# Nanobody variants against a Buttiauxella exotoxin

The target is an exotoxin from a Buttiauxella species, or possibly one domain of that protein.

Target sequence: MSLCKSHLHALFYFFSFSACATTKYIDMNLYGVLIAPPVCTIPGNSIIYVDLGDKILNSRINGLNYLTDFSIPLSCTGSPAGVNMSINGTEASFGNKVLKASKDGLGVRFIRNGASQPINSWFAVDYRQSVALQVAPVREAGSVISGGYFNATATVTLQLP

Starting nanobody, numbered sequentially rather than by an antibody scheme: QVQLQESGGGLVQAGGSLTLSCAVSGLASRIILVGWFRQAPGKEREFVAAIILRPGKPYYTDSVKGRFTISRDNAKNTVFLQMNSLKPEDTAVYYCAASPSKILFGMNSEGEYSYWGQGTQVTVSS

Predicted starting complex, target first:
């Protein structure tokens, strides 16, 4: 120790500068757990097809009759911070973002948590549960819907933050 | 009760064709969707094709698009799967399935289908 101190005054200055600089520079390596990003999918395809049949009476089309329940299952990997869903389709020319059905003046209203759910609009969902929904046909005021089979088609999209 | 009976399976050489039939009986007028699934030995059952009976709109898995055609005979409550350009990897037991649900979602999911046939064997030799 004393040999190092007295013997290496210039080298000690040079040596002490090296010892302070180089060895500490590797302490701060960042962690290395590579986690795959969360992925959410809808089992099956993303298409909603609504069969309203051929027995819908114009006087009974009021957004409350012909109510039908369904659910949309989700499958996620990882632990997403949140999941948003949107029901997408052609908007009817009437109403507040209702789905256009197969006849002029006829639409499909989506219902979630007891309230109208606009199409083409994002809403938060709990990915650990199936999304419970209802549909009902709705008619433009003053329209008379011609006979035949009635149907409507929509798609579902998911978005992670 | 809704009952499904498949027919038309058999042995065919690669590049050949078969037509599968699914006869729907019982309360057939309640059926909205008919689909075909297949199960190769040691594999999970997989979706092949489906038809929404009104208006007769077909859907296909990617591996069969352009080779298989699903159709219906309105008069006989029968759904057909025309299989062309068959490959050895098409070898499986083919199942017909049906759904009475007025709202269809996940048409390629087995859980959408309430009624199932017994299956018919399709074997494609190389």
């Amino acid at each position: 120790m004393s040999l190092c101190k007295s013997h290496l005054h210039a080298l000690f200055y040079f040596f002490s500068f090296s010892a302070c600089a180089t060895t500490k520079y590797i302490d701060m390596n960042l962690y290395g757990v590579l986690i795959a990003p969360p992925v959410c999918t809808i089992p099956g395809n993303s298409i909603i097809y609504v069969d309203l049949g051929d027995k819908i009476l114009n006087s009974r089309i009021n957004g409350l009759n012909y109510l039908t329940d369904f659910s949309i299952p989700l499958s996620c990997t990882g632990s997403p911070a949140g999941v948003n869903m949107s029901i997408n389709g052609t908007e009817a020319s009437f109403g507040n973002k209702v789905l256009k059905a197969s006849k002029d003046g006829l639409g499909v209203r989506f219902i979630r948590n007891g309230a109208s759910q606009p199409i083409n609009s994002w809403f938060a969902v709990d990915y650990r549960q199936s999304v419970a929904l209802q549909v009902a046909p709705v008619r433009e005021a003053g329209s008379v819907i011609s006979g035949g089979y009635f149907n409507a088609t929509a798609t579902v999209t998911l978005q992670l933050p | 009760q809704v009952q499904l009976q498949e027919s038309g399976g058999g042995l065919v050489q690669a590049g050949g064709s078969l037509t599968l039939s699914c006869a729907v009986s019982g309360l057939a007028s309640r059926i909205i969707l008919v689909g075909w699934f297949r199960q190769a030995p040691g594999k999970e059952r997989e979706f092949v094709a489906a038809i929404i009976l009104r208006p007769g709109k077909p859907y296909y898995t990617d591996s069969v698009k352009g080779r298989f055609t699903i159709s219906r005979d309105n008069a006989k409550n029968t759904v057909f799967l025309q299989m062309n350009s068959l490959k050895p990897e098409d070898t499986a037991v083919y199942y017909c399935a049906a759904s009475p649900s007025k709202i269809l979602f996940g048409m390629n999911s087995e859980g959408e289908y309430s009624y199932w046939g017994q299956g018919t064997q399709v074997t494609v030799s190389s």

All structures and binding outcomes described here are computed predictions, not measurements.

## 1. N108→K

The replacement N108→K, in the binder's CDR3 loop, is predicted to be damaging. In the parent sequence, meaning the best design so far, N108 rests against target G44 and hydrogen-bonds to the backbone of target N45. The variant cannot be placed reliably, so lysine's contacts are unknown. The parent sequence stands.

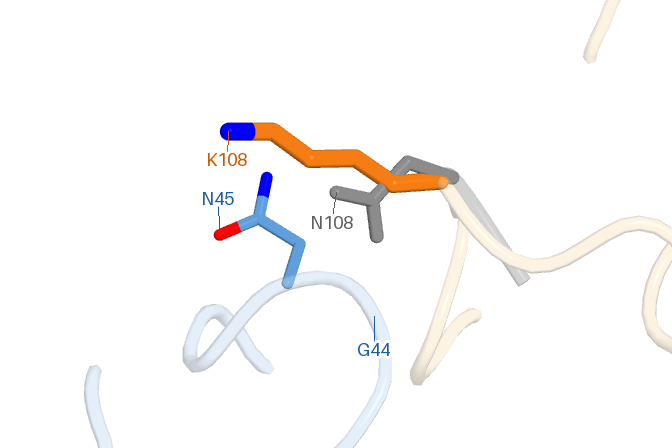
N108→K beside target G44 and N45, with the old side chain gray, the new one orange and target residues blue. Only one of the repeated predictions is pictured each time, with dashes for its possible hydrogen bonds; the discussion ignores those that don't recur across predictions.

## 2. K102→R and F105→V

Together, K102→R and F105→V in CDR3 are predicted to be beneficial. Arginine keeps the backbone-to-backbone hydrogen bond with target D51 and adds a bond to the backbone of target L52. F105 spreads over a largely hydrophobic patch including target I42, I48 and I72, whereas valine sits against target F70 and I72.

Further along the binder loop, the M107 backbone bonds to target N45, N108 touches that same residue, and S109 meets target P43. A smaller residue at 105 may let the loop settle, although neither replacement is tested alone. Both are carried forward.

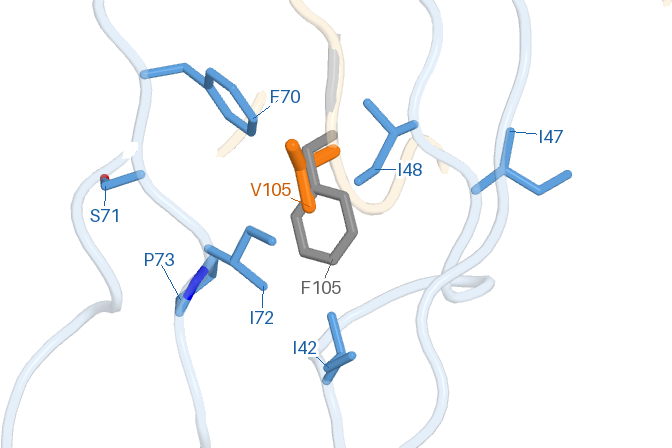
F105→V among target I42, I47, I48, F70, I72 and P73.

## 3. N108→K

With N108→K in the new parent sequence, predicted affinity is lower. Lysine lies against target G44 and N45 as asparagine does, but neighbouring binder M107 loses its backbone bond to N45. That loss may explain the result, and N108 stays.

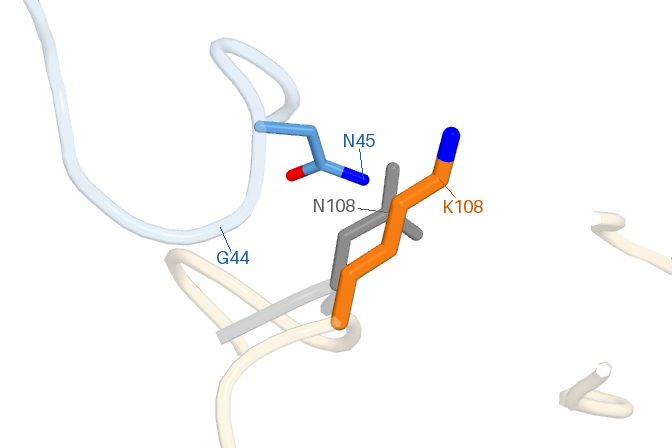
N108→K next to target G44 and N45.

## 4. L53→V and S109→T

Pairing L53→V in CDR2 with S109→T in CDR3 has a negative predicted effect. Neither residue at 53 makes lasting contact with the target, and threonine touches target P43 just as serine does. The contacts do not explain the decline, and the pair is dropped.

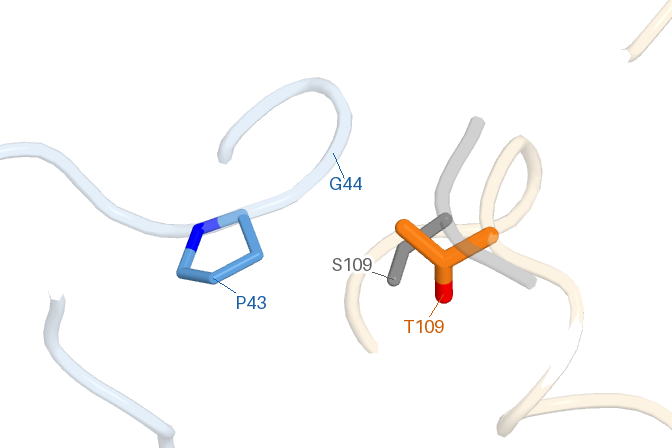
S109→T near target P43 and G44.

## 5. P55→V and I103→V

P55→V in CDR2 with I103→V in CDR3 is predicted to be severely deleterious. In the parent sequence, P55 only grazes target Y49, while I103 nestles among target V50, T68, F70 and V135. The variant yields no trustworthy bound structure. Freeing a proline-constrained backbone while trimming a hydrophobic contact may be too disruptive in this background, but the cause is uncertain. The parent sequence is unchanged.

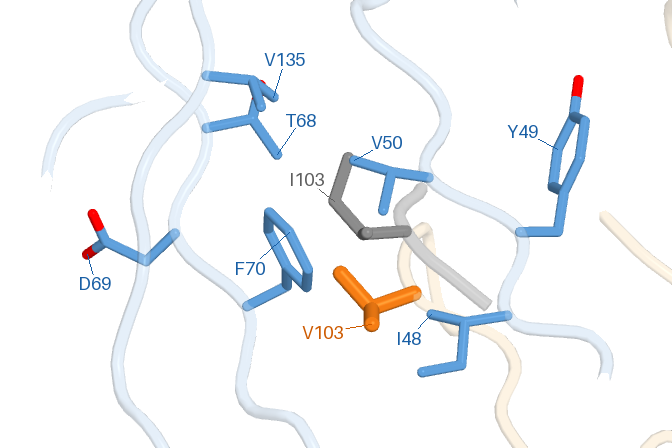
I103→V with surrounding target residues including V50, T68, F70 and V135.

## 6. L53→V, R54→K and S109→T

The variant carrying L53→V, R54→K and S109→T has lower predicted affinity and is set aside. In CDR2, K54 preserves arginine's backbone bond to target Y49 and its contact with target Y149, but loses the salt bridge to target D51. Contacts at binder 53 and 109 are unchanged, and N108 gains a bond to the backbone of target N45. The salt bridge is a tempting explanation, but simultaneous replacements prevent assigning blame.

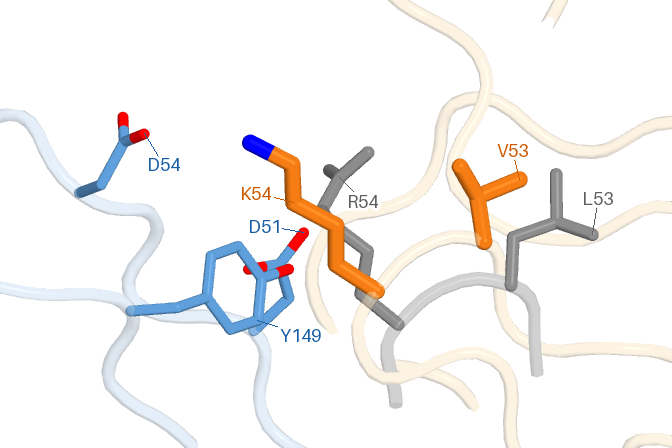
R54→K and L53→V with target D51, D54 and Y149.

## 7. S109→T

On its own, S109→T is predicted to be deleterious, so serine remains. Both side chains touch target P43, and the contacts reveal no reason why an extra methyl group should hurt. This replacement could nevertheless account for some of the decline in variants 4 and 6.

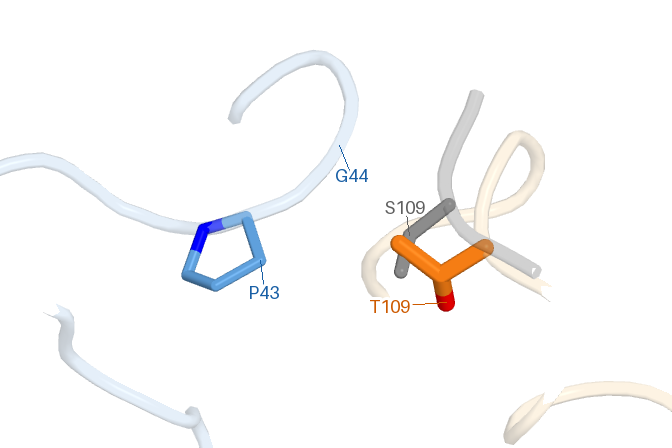
S109→T beside target P43 and G44.

## 8. I52→L, L104→N and S109→L

The predicted effect of I52→L, L104→N and S109→L is negative. Binder L52, in CDR2, still touches target Y49, and L109 reaches target G44 as well as P43. N104 retains the backbone pairing with target Y49 but gives up leucine's packing against it, plausibly because a polar amide suits an aromatic surface less well.

Despite some new contacts elsewhere, binder R54 loses its backbone bond to target Y49, and V105 leaves target I72. No single cause can be separated out, and none of the replacements is kept.

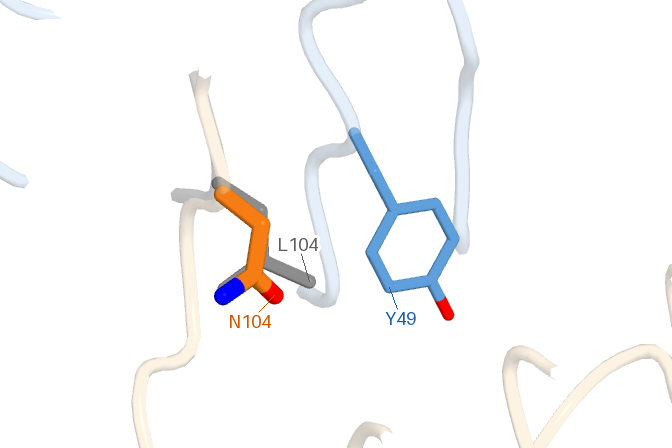
L104→N at target Y49.

## 9. L104→F

L104→F is predicted to be damaging. Phenylalanine maintains both the backbone pairing and the packing with target Y49. Further along CDR3, N108 gains a bond to the backbone of target N45, but M107 loses its own bond to that residue and S109 parts from target P43. The bulkier ring may displace the rest of the loop. Leucine is retained.

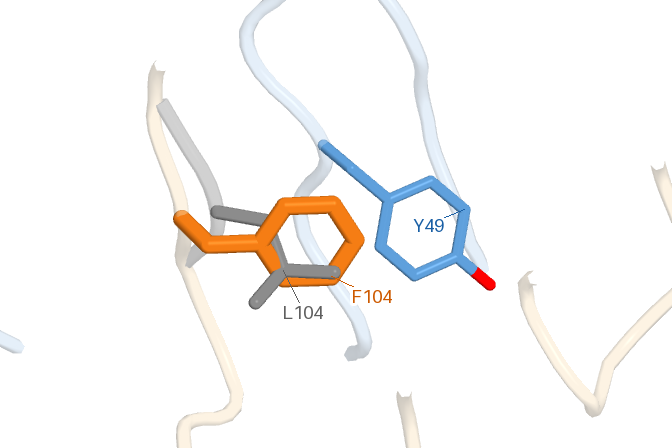
L104→F at target Y49.

## 10. I31→V, R54→K and I103→V

Combining I31→V, R54→K and I103→V is predicted to be advantageous. Binder position 31, in CDR1, has no stable target contact before or after. K54 again gives up the salt bridge to target D51, while V103 holds target V50, T68 and F70 but no longer reaches V135.

These losses do not explain the gain, though they suggest that neither contact is essential. All three replacements enter the parent sequence, even though two appeared earlier in unfavourable combinations.

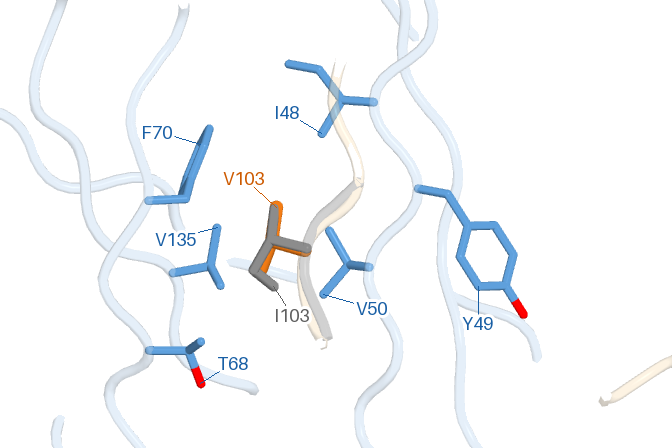
I103→V among target I48, Y49, V50, T68, F70 and V135.

## 11. Y59→G, V105→F and N108→S

With Y59→G, V105→F and N108→S, predicted affinity is far lower, and the variant is discarded. In the parent sequence, Y59 of CDR2 leans on target I47, V105 meets target F70 and I72, and N108 touches target G44 and hydrogen-bonds to N45. No dependable arrangement emerges for the variant. Removing one aromatic ring, restoring another and shortening a polar side chain could each contribute.

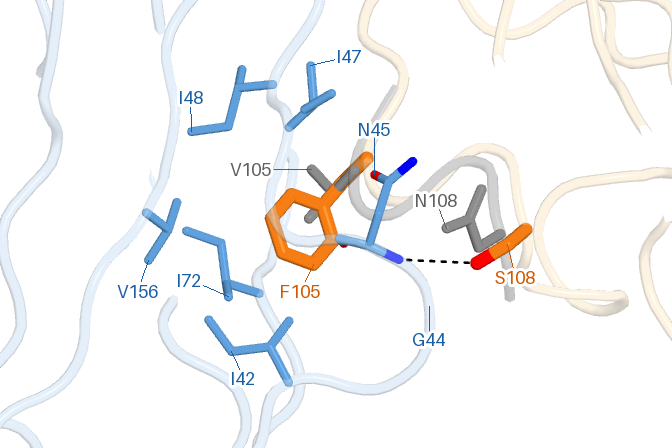
V105→F and N108→S with target I42, G44, N45, I47, I48, I72 and V156.

## 12. P55→V, P58→T and S109→T

P55→V, P58→T and S109→T are together predicted to be neutral. Where proline merely brushes target Y49 and N151, valine rests on target Y149, while binder K54 loses its backbone bond to Y49. Binder position 58 still has no lasting contact, and 109 stays against target P43. The parent sequence remains as it is.

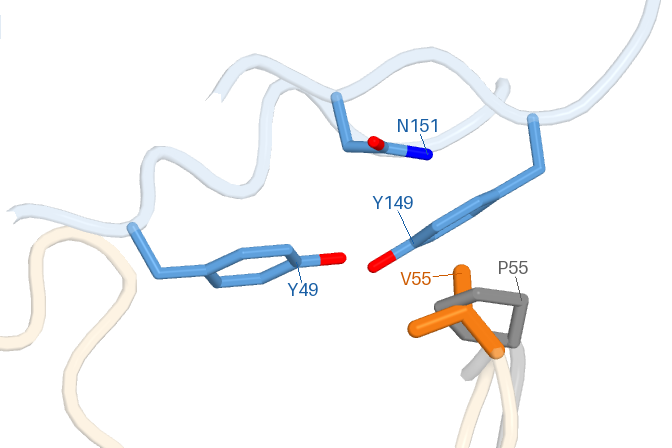
P55→V near target Y49, Y149 and N151.

## 13. P55→V

Alone, P55→V is predicted to be beneficial and is carried forward. Valine again engages target Y149, and this nonpolar contact appears to outweigh the lost bond between binder K54 and target Y49. The comparison suggests that P58→T, S109→T or both mask the benefit in variant 12. The parent sequence now contains both replacements from variant 5, so their effect seems to depend on binder V31, K54 or both.

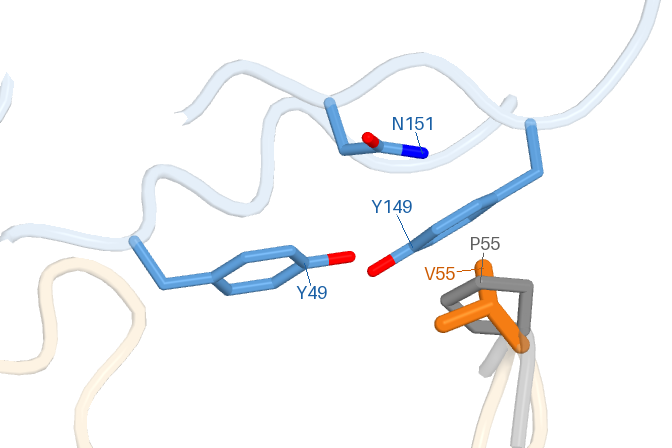
P55→V alongside target Y49, Y149 and N151.

## 14. R102→Y and V105→T

R102→Y with V105→T has a strongly negative predicted effect. In the parent sequence, R102 hydrogen-bonds to the backbone of target D51, and V105 sits on target F70 and I72. The variant's placement is too uncertain to interpret. Tyrosine removes a positive charge near an aspartate, and threonine brings a hydroxyl to a hydrophobic patch, so either could be costly. Neither is adopted.

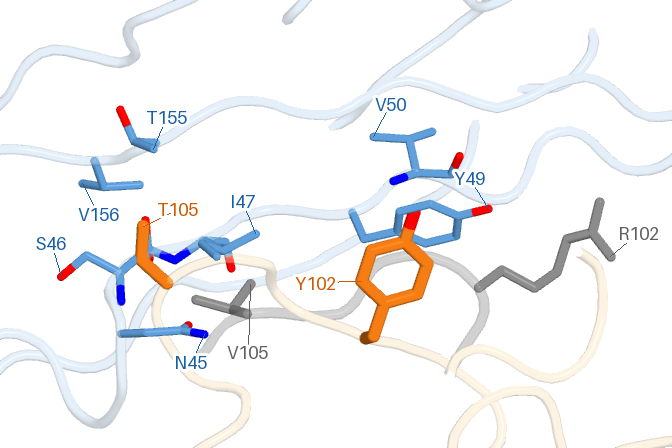
R102→Y and V105→T, laid onto the parent sequence's pose, with target residues including N45, I47, Y49 and V50.

## 15. I32→H

I32→H in CDR1 is predicted to be highly damaging. Isoleucine lies against target D51, whereas histidine hydrogen-bonds to it. The new bond may fail to repay the lost packing or the cost of stripping water from a polar ring. I32 stays.

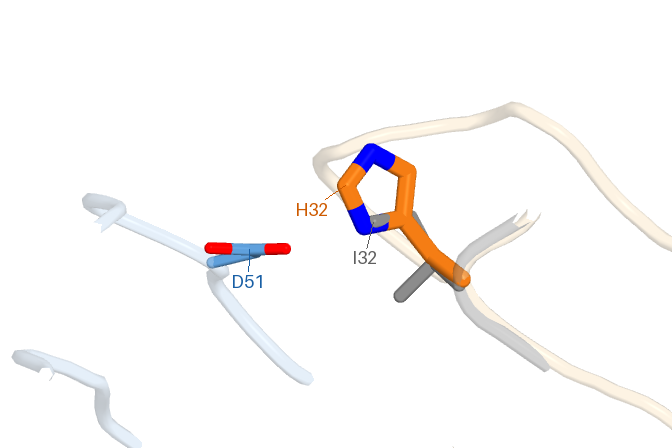
I32→H beside target D51.

## 16. N108→K and E112→M

With N108→K and E112→M in CDR3, predicted affinity is higher. Lysine keeps contact with target G44 and N45 but lacks asparagine's bond to the N45 backbone. Binder position 112 has no steady contact in either form. Meanwhile, binder V105 gains target I48, and the G106 backbone bonds to target N45.

Since N108→K alone is unfavourable in earlier backgrounds, E112→M or the intervening replacements may change how the loop accommodates lysine. No variant separates these possibilities. Both replacements are kept.

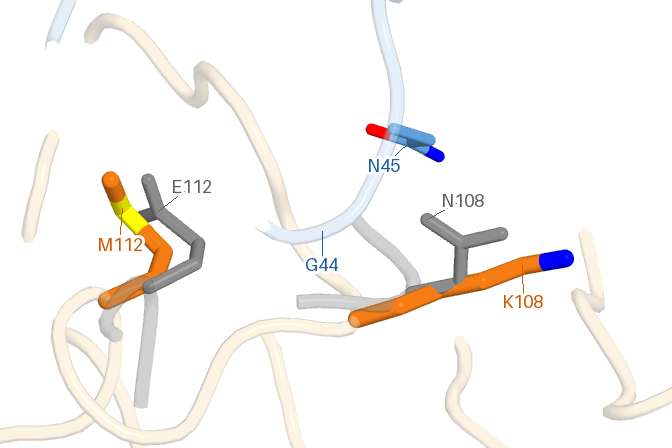
N108→K and E112→M with target G44 and N45.

## What this target wants from a binder

Variant 16 is the best design overall, with a confidently modelled interface and far higher predicted affinity than the start. It carries I31→V, R54→K, P55→V, K102→R, I103→V, F105→V, N108→K and E112→M.

Final sequence: QVQLQESGGGLVQAGGSLTLSCAVSGLASRVILVGWFRQAPGKEREFVAAIILKVGKPYYTDSVKGRFTISRDNAKNTVFLQMNSLKPEDTAVYYCAASPSRVLVGMKSEGMYSYWGQGTQVTVSS

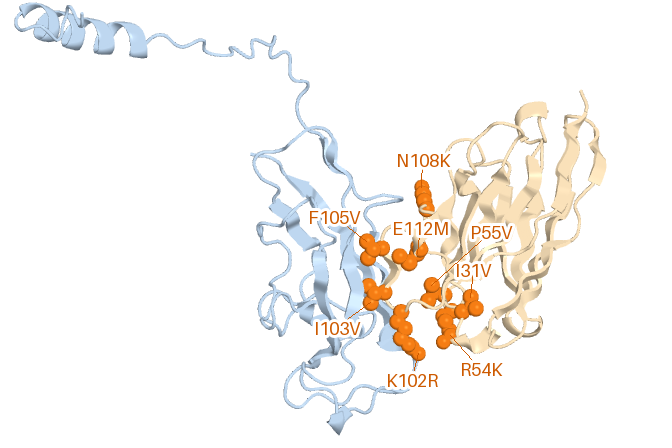
The whole final complex, with the target pale blue, the binder pale orange and side chains that differ from the start as orange spheres.

The predictions favour a CDR3 that runs along the target strand, pairing the backbones of binder 102 and 104 with target D51 and Y49. Arginine suits 102, where it also forms a salt bridge to D51 in the final model. Modest aliphatic side chains follow: V103 against target V50, T68 and F70, L104 on target Y49, and V105 against target I48, F70 and I72. Binder 106 to 109 then follow the target loop from P43 to N45, with serine preferred at 109 and lysine at 108 favoured only in the final combination.

Around this core, the favoured design places binder I32 on target D51, I52 on target Y49, K54 and V55 on target Y149, and Y59 and M107 on target I47.

The predictions argue against histidine at binder 32, phenylalanine at 104 and threonine at 109. Polar residues at 104 or 105, tyrosine at 102 and glycine at 59 also look risky, although that evidence comes only from combined replacements.